Tuning a nanobody against the tail terminator of Corynebacterium aquilae

The target, the tail terminator or possibly one domain of it, had this sequence: MTLGMRLVEQHFRTQHPGVMVTHKVPKPRPQTFVRIDQGAAQPVDLVIDRSLVIVQVYAPSLQAAFLLADELRTTMRSIDADCADVFGWVEQAGPQEWADPDLRDTARVQFTGHLYHDNRE

The starting binder, a nanobody numbered sequentially along its chain, had this sequence: EVQLVESGGGVVQPGGSLRLSCAASGSISNILASAWYRQAPGKQRELVALISRGGYISSADSVKGRFTISRVNAKDTVYLQMNSLRPEDTALYYCYMLSYDSGEESHYWGQGTLVTVSS

Predicted starting complex, target first:
């Protein structure tokens, strides 16, 4: 699990303790959960990385998925105030439907952004 | 074009103190982090101290307890208080700021201020 994923996962678990947050699809799959993934991380300075973070919300309906995604999106706007190793979050794409063709009865909504963070563990 | 300007460097004896200042020549929007780096002759540039937009501070182990980064009044002004100076602190000290504004990431560097600690 990458450093950018850990920072976002920890922030979500702290702010949303009733929400299952993971980096893998759980087995068995719950009706509602949040999956965090990371694309490319780029060094932007000697000690600062910019990580592309992908947040996927699974829920029984599209309305429920968008509602939770909007809550998590709002939570990301304060991450630099709440997390020591995070310097900022810049949204790249807002919440949008990202259906999983293998999951007929599950809605999925995704948003993405760049996390600026300390690259030292 | 906005530039960072460092001041406060000089020659000091071991155990002495200096305060470095860094100011922007103009306004910088949405500073995510500000930092001091240093580079001694023949060595790689290294982080000295960083202060984030949220107010969190990270310092190199070699300066912990001796150097303090701070900012006051405006986010585009940064200080480094350097106490208990040692000869190995001799270096060119650079101010750095990272900003994100209007869809663009910007990096600002000063030209450096020299600190010499000699016995």
């Amino acid at each position: 699990m990458t450093l950018g994923m850990r920072l976002v996962e920890q922030h979500f678990r702290t702010q949303h303790p009733g929400v299952m947050v993971t980096h893998k699809v759980p087995k068995p799959r719950p009706q509602t959960f949040v999956r965090i993934d990371q694309g490319a991380a780029q060094p932007v300075d000697l000690v600062i990385d910019r990580s592309l973070v992908i947040v996927q919300v699974y829920a029984p309906s599209l309305q429920a998925a968008f509602l939770l995604a909007d809550e998590l999106r709002t939570t990301m706007r304060s991450i630099d105030a709440d997390c020591a190793d995070v310097f900022g979050w810049v949204e790249q794409a807002g919440p949008q439907e990202w259906a999983d063709p293998d999951l007929r009865d599950t809605a999925r909504v995704q948003f993405t952004g760049h996390l600026y963070h300390d690259n030292r563990e | 074009e906005v530039q960072l300007v460092e001041s406060g460097g000089g020659v000091v004896q071991p155990g002495g103190s200096l305060r470095l200042s860094c100011a922007a020549s103009g306004s910088i929007s949405n500073i995510l982090a500000s930092a001091w780096y240093r580079q001694a002759p023949g060595k790689q540039r290294e982080l000295v101290a960083l202060i984030s937009r949220g107010g969190y501070i990270s310092s190199a182990d070699s300066v912990k307890g001796r150097f303090t980064i701070s900012r006051v009044n405006a986010k585009d002004t940064v200080y480094l208080q350097m106490n208990s100076l040692r000869p190995e602190d001799t270096a060119l000290y650079y101010c750095y700021m990272l900003s994100y504004d209007s869809g663009e990431e910007s990096h600002y560097w000063g030209q450096g201020t020299l600190v010499t600690v000699s016995s």

The site combined a helical stretch of the target around Asp80 and Ala81, loop residues including Cys83 and Ala84, and strands bearing the hydrophobic Val44, Ile48, Phe87, Val90 and Tyr116 alongside the charged Asp45 and Arg50. The nanobody met it with its three binding loops, CDR1 to CDR3, and part of its framework. Every structure and binding effect described here was computed, not measured. Each trial altered the working design, meaning the best one found so far, and was judged against it.

In the first trial, with leucine in place of Tyr56 in CDR2, the prediction was weaker binding. The tyrosine had lain against the target's Cys83 and Ala84 and formed a hydrogen bond to the backbone of Ala81. Leucine kept the packing but had no hydroxyl, suggesting that nonpolar contact alone was not enough.

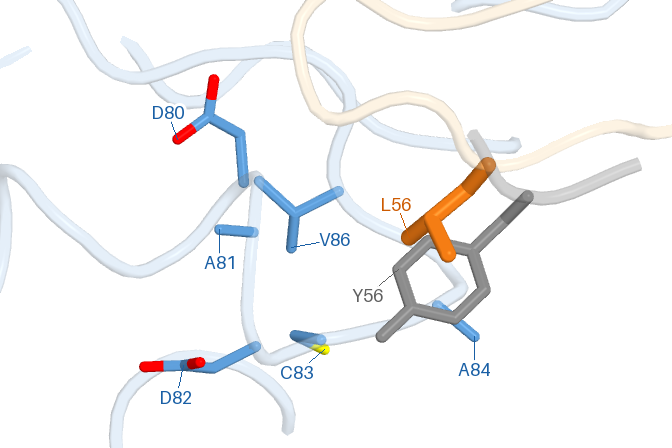
Leucine in place of Tyr56 near the target's Ala81, Cys83 and Ala84, with the old side chain gray, the new one orange and target residues blue. Here and below, any dashes link polar atoms that lie close in one sampled model; only those that persist from model to model count as bonds in the text.

The binder with isoleucine in place of Tyr56 was expected to bind less avidly than the working design. This shorter, branched side chain reached only the target's Ala84, giving up both Cys83 and the hydrogen bond.

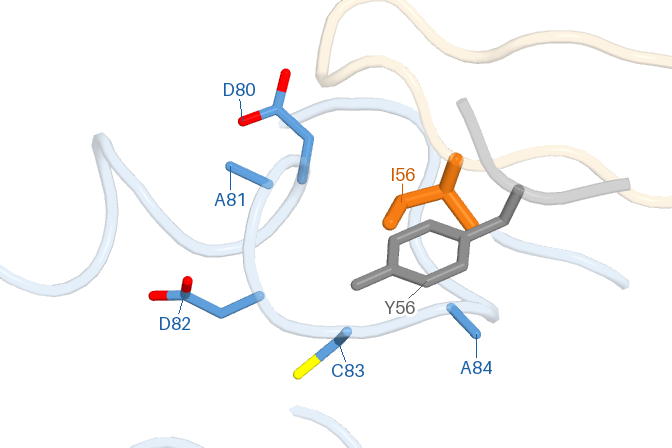
Isoleucine in place of Tyr56, near the target's Ala81, Cys83 and Ala84.

For tyrosine in place of Arg53 together with arginine in place of Gly54, the forecast was that binding would deteriorate. Arg53 had formed a salt bridge with the target's Asp80, which the tyrosine only grazed. The new Arg54 took over that bridge and pressed against Asp80 and Ala81, but moving the charge along CDR2 was apparently not an even exchange.

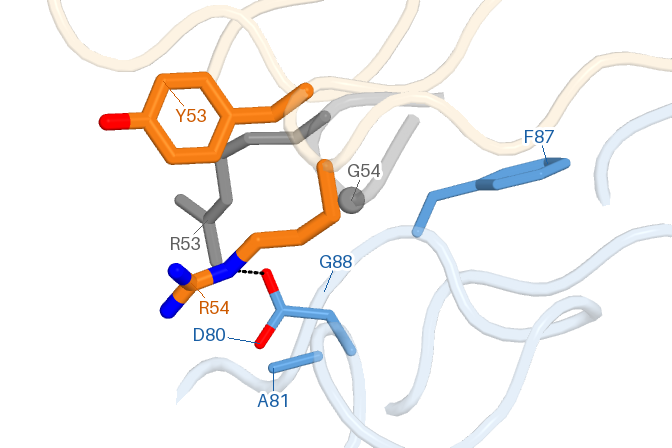
Tyrosine in place of Arg53 and arginine in place of Gly54, near the target's Asp80 and Ala81.

Arginine in place of Tyr100 with serine in place of Glu105, both in CDR3, appeared in the model to impair binding severely. Tyr100 had rested on the target's Val90 and Tyr116, while Glu105 had paired with Arg50, hydrogen-bonded to Tyr116 and touched Val44. The variant could not be placed reliably on the target, so its contacts were unknown.

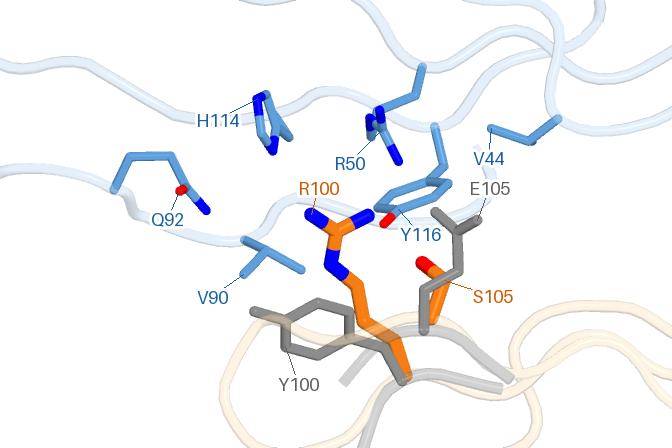
Arginine in place of Tyr100 and serine in place of Glu105, laid onto the earlier design's pose near the target's Arg50, Val90 and Tyr116.

Putting leucine in place of Glu105 and tryptophan in place of His107 was predicted to make binding far weaker. Again no trustworthy arrangement emerged. Leucine could not form a salt bridge with the target's Arg50, and the histidine that had hydrogen-bonded to the backbone of Val44 was gone. Both paired variants had removed Glu105, hinting at its importance without proving it.

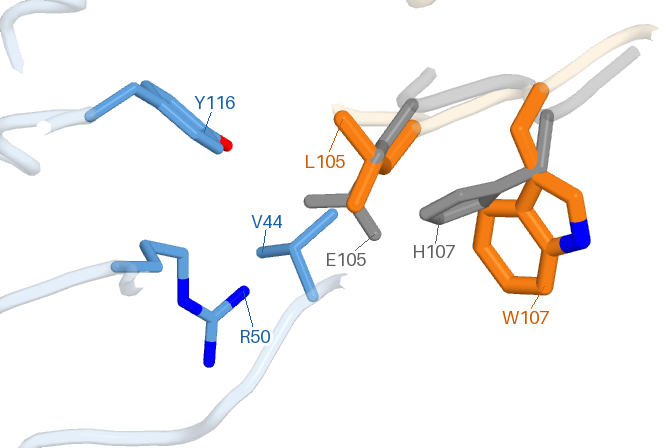
Leucine in place of Glu105 and tryptophan in place of His107, near the target's Val44, Arg50 and Tyr116.

With glycine in place of Tyr56, the expectation was a looser hold than the working design's. Lacking a side chain, glycine merely brushed the target's Ala84, and CDR3 also lost some packing against Val44 and Tyr116.

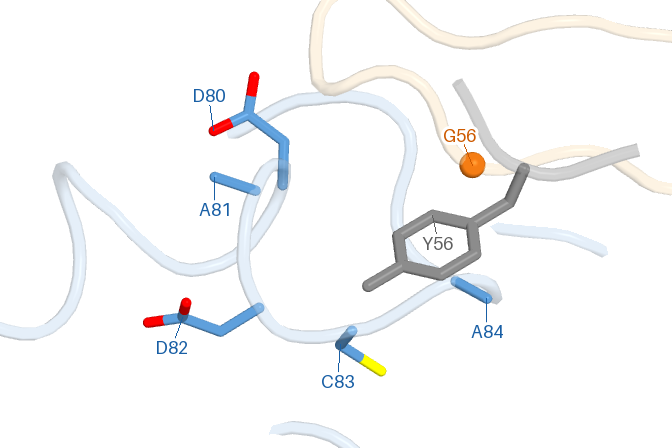
Glycine in place of Tyr56, near the target's Ala81, Cys83 and Ala84.

For glycine in place of Ser52 in CDR2, the computed verdict was little difference. Most of the serine's contact with the target's Phe87 disappeared, while the binder's Tyr56 gained contacts with Asp85 and Asp118, perhaps in compensation. The working design stayed unchanged.

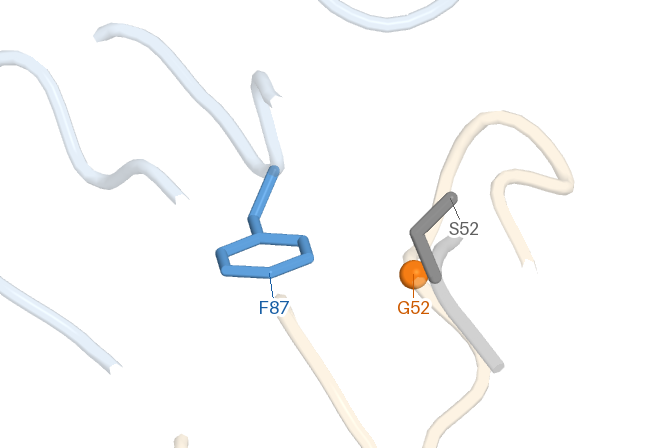
Glycine in place of Ser52, beside the target's Phe87.

The binder with methionine in place of Leu32 and glutamine in place of His107 was expected to bind more avidly. In CDR1, leucine had met only the target's Tyr116, whereas the longer, flexible methionine reached Phe87 too. Glutamine preserved the histidine's packing and backbone hydrogen bond at Val44. The binder's Leu98 also gained Val44, though Tyr100 left Tyr116 and Glu105 left Val44. Spanning the aromatic rings was a plausible benefit, but neither mutation was tested alone. Both entered the working design.

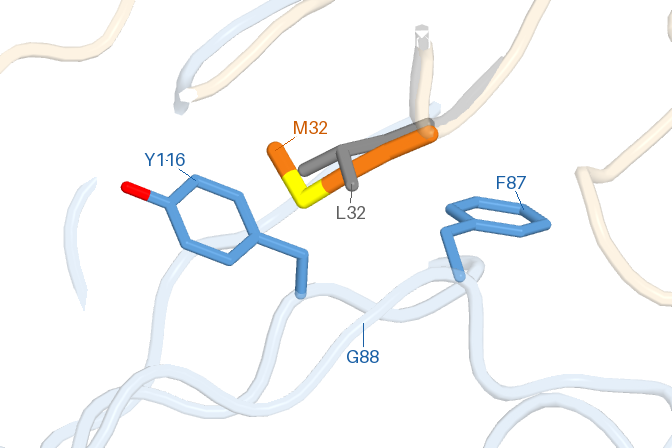
Methionine in place of Leu32, near the target's Phe87 and Tyr116.

With lysine in place of Tyr96 at the base of CDR3, the outlook was a sharp fall in binding. Lysine lay against the target's Asp45, as tyrosine had, and even added a salt bridge, while the binder's Met32 lost Phe87. A flexible charged chain seemed a poor substitute for a broad ring, possibly because partly burying a charge costs more than pairing it repays.

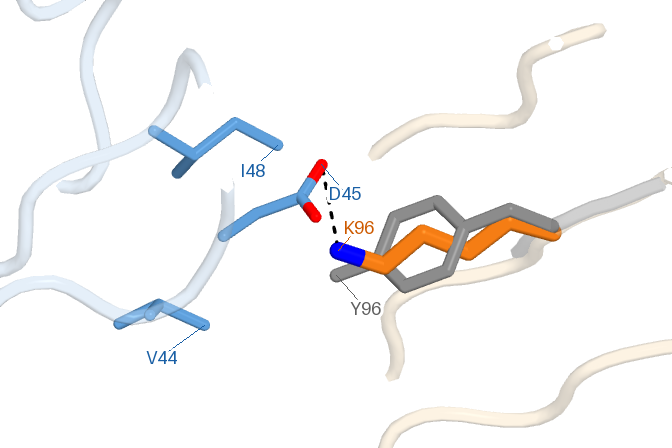
Lysine in place of Tyr96, near the target's Val44, Asp45 and Ile48.

Valine in place of Leu50 in CDR2 appeared to have little effect on predicted binding. The smaller side chain kept the target's Phe87 but fell short of Ile48, and the binder's Tyr56 gained a hydrogen bond to Asp118. Leucine was retained.

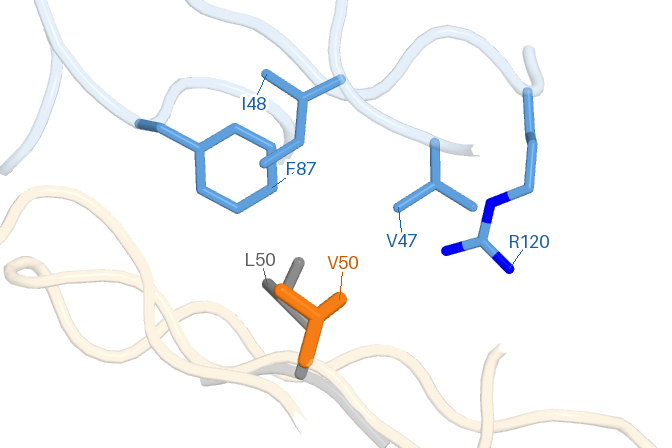
Valine in place of Leu50, near the target's Ile48 and Phe87.

Adding valine in place of Ala33 and threonine in place of Ser52 was computed to tighten binding. Both original residues had touched the target's Phe87. Their slightly larger replacements did too, and Val33 in CDR1 also reached Ile48, a contact that the binder's Leu50 gave up. Tyr56 settled against the target's Ala81. The added methyl groups probably filled this hydrophobic patch more snugly, and the pair was carried forward.

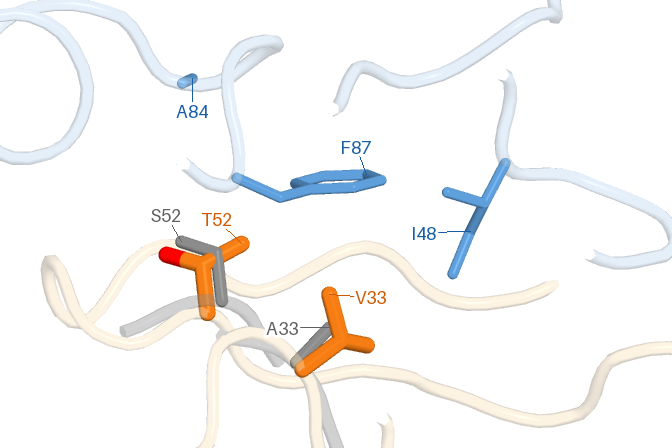
Valine in place of Ala33 and threonine in place of Ser52, near the target's Ile48 and Phe87.

A variant with tryptophan in place of Tyr100 and leucine in place of Gln107 was expected to bind far more weakly than the working design. Tryptophan added the target's Tyr116 to the existing Val90 contact, but leucine, though still against Val44, could not hydrogen-bond to its backbone. The binder's Tyr56 also lost its bond to Ala81, and Met32 left Phe87. Extra hydrophobic surface apparently did not make up for these losses.

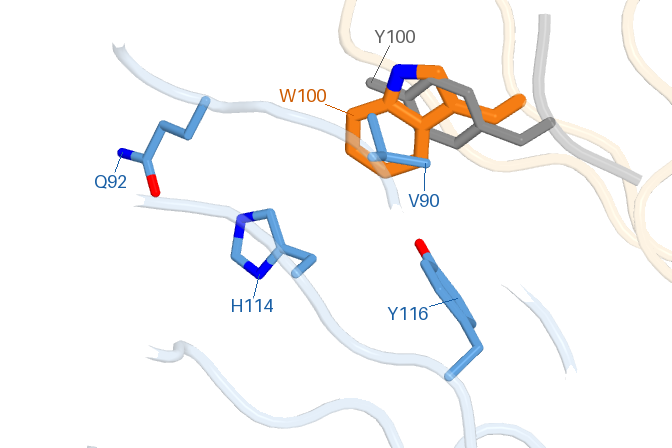
Tryptophan in place of Tyr100, near the target's Val90 and Tyr116.

For isoleucine in place of Met32 with valine in place of Leu98, the prediction was much poorer binding. Isoleucine kept the target's Tyr116 but traded Phe87 for Val90. In CDR3, valine held only Val44, where leucine had also reached Ile48 and Tyr116. The binder's Tyr56 lost its hydrogen bond as well. These shorter side chains probably left the hydrophobic center underfilled.

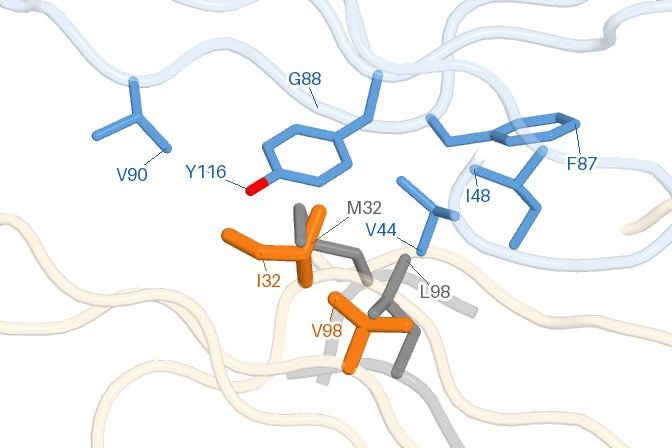
Isoleucine in place of Met32 and valine in place of Leu98, near the target's Val44, Ile48, Phe87 and Tyr116.

The binder with arginine in place of Tyr56 and asparagine in place of Tyr96 was predicted to bind much less avidly. Arginine kept the hydrogen bond to the target's Ala81 but packed only against Ala84, and asparagine hardly reached Asp45. Preserving that bond was thus insufficient when both rings were removed.

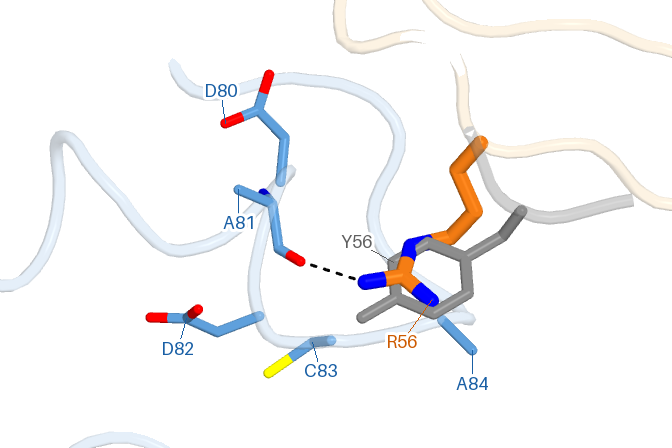
Arginine in place of Tyr56, near the target's Ala81, Cys83 and Ala84.

Given leucine in place of Tyr100 and valine in place of Gln107, the forecast was a steep decline in binding. Leucine still met the target's Val90, but valine made no lasting contact, forfeiting both packing and hydrogen bond at Val44. That pointed toward position 107, although the pairing left the cause uncertain.

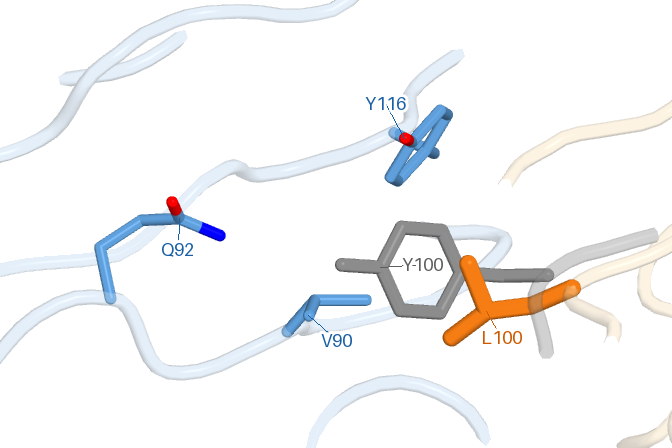
Leucine in place of Tyr100, near the target's Val90 and Tyr116.

Isoleucine in place of Leu50 with aspartate in place of Tyr56 appeared, by computation, to impair binding greatly. Isoleucine kept the target's Phe87, whereas aspartate retained only Ala84 and lost the bond to Ala81. It also brought negative charge near the target's Asp80 and Asp82, making it the likelier cause.

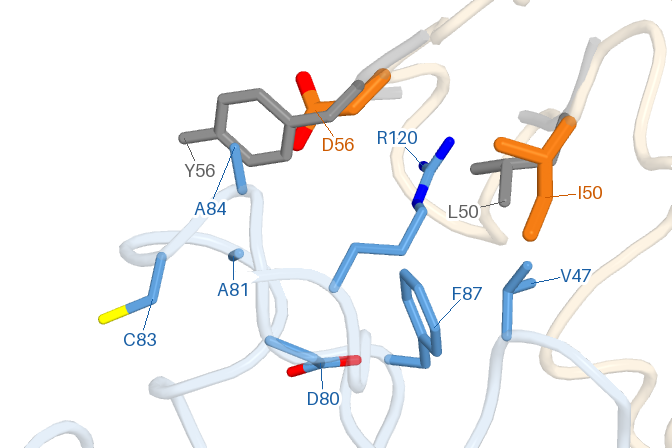
Isoleucine in place of Leu50 and aspartate in place of Tyr56, near the target's Asp80, Ala84 and Phe87.

Restoring serine in place of Thr52 while putting isoleucine in place of Tyr96 was predicted to weaken binding greatly. Serine still touched the target's Phe87, but isoleucine scarcely met Asp45, and the binder's Tyr56 shifted from Ala81 and Cys83 toward Asp85 and Phe87. Since serine had served in earlier working designs, losing the ring at 96 seemed the larger problem.

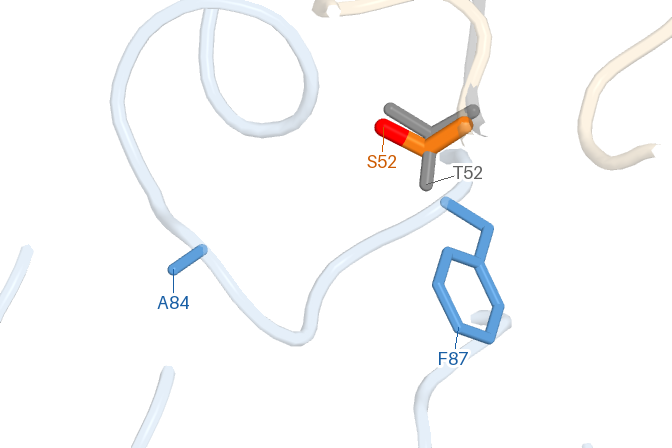
Serine in place of Thr52, near the target's Ala84 and Phe87.

With alanine in place of Gly54, the variant was expected to bind more tightly than the working design. Both residues only skimmed the target's Asp80 and Ala81, so the contacts did not explain the gain. Alanine may have stiffened CDR2, and it was kept.

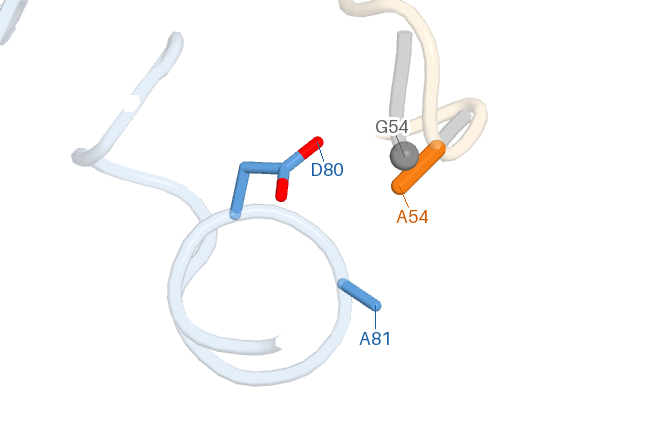
Alanine in place of Gly54, near the target's Asp80 and Ala81.

Arginine in place of Tyr56 and asparagine in place of Tyr96 were then tried on this new working design, and the prediction was again far weaker binding. As before, arginine kept the bond to the target's Ala81 but lost Cys83, asparagine made little contact with Asp45, and the binder's Met32 left Phe87.

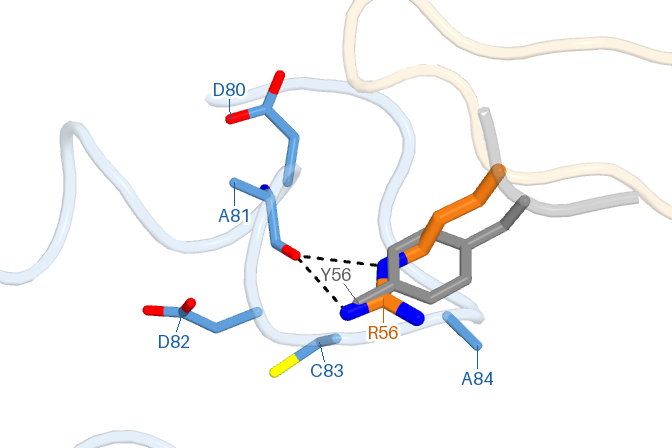
Arginine in place of Tyr56 in the Ala54 design, near the target's Ala81, Cys83 and Ala84.

The best design overall carried Met32, Val33, Thr52, Ala54 and Gln107. It was predicted to bind far better than the starting nanobody, with a confidently modelled interface.

Its sequence was: EVQLVESGGGVVQPGGSLRLSCAASGSISNIMVSAWYRQAPGKQRELVALITRAGYISSADSVKGRFTISRVNAKDTVYLQMNSLRPEDTALYYCYMLSYDSGEESQYWGQGTLVTVSS

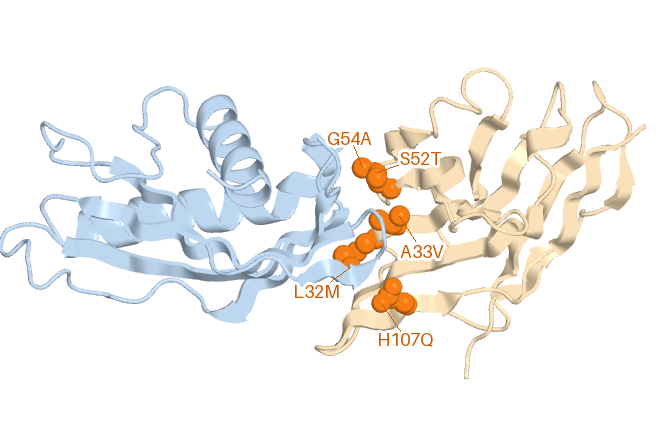
The whole final complex, with the target pale blue, the binder pale orange and the side chains that differ from the start as orange spheres.

Taken together, the predictions favored a well-filled hydrophobic center ringed by polar contacts. The target's Ile48, Phe87 and Tyr116 were best covered by a long, flexible methionine at binder position 32, compact branched residues at 33 and 52, and leucine at 98, while position 50 tolerated leucine or valine. Tyrosine was preferred at 56, where it both packed and bonded to the target's backbone, and at 96, against the target's Asp45. Alanine suited position 54.

On evidence from paired mutations only, the predictions also favored keeping the binder's Arg53 opposite Asp80, Tyr100 on Val90, Glu105 opposite Arg50, and a hydrogen-bonding residue such as glutamine at 107 for the backbone of Val44. The binder's Tyr37, Leu47 and Ser58 made contacts but were never varied. The changes to avoid were trading the rings at 56 or 96 for smaller or charged side chains, shortening the residues at 32 and 98 together, and replacing the polar side chains of CDR3 with hydrophobic ones.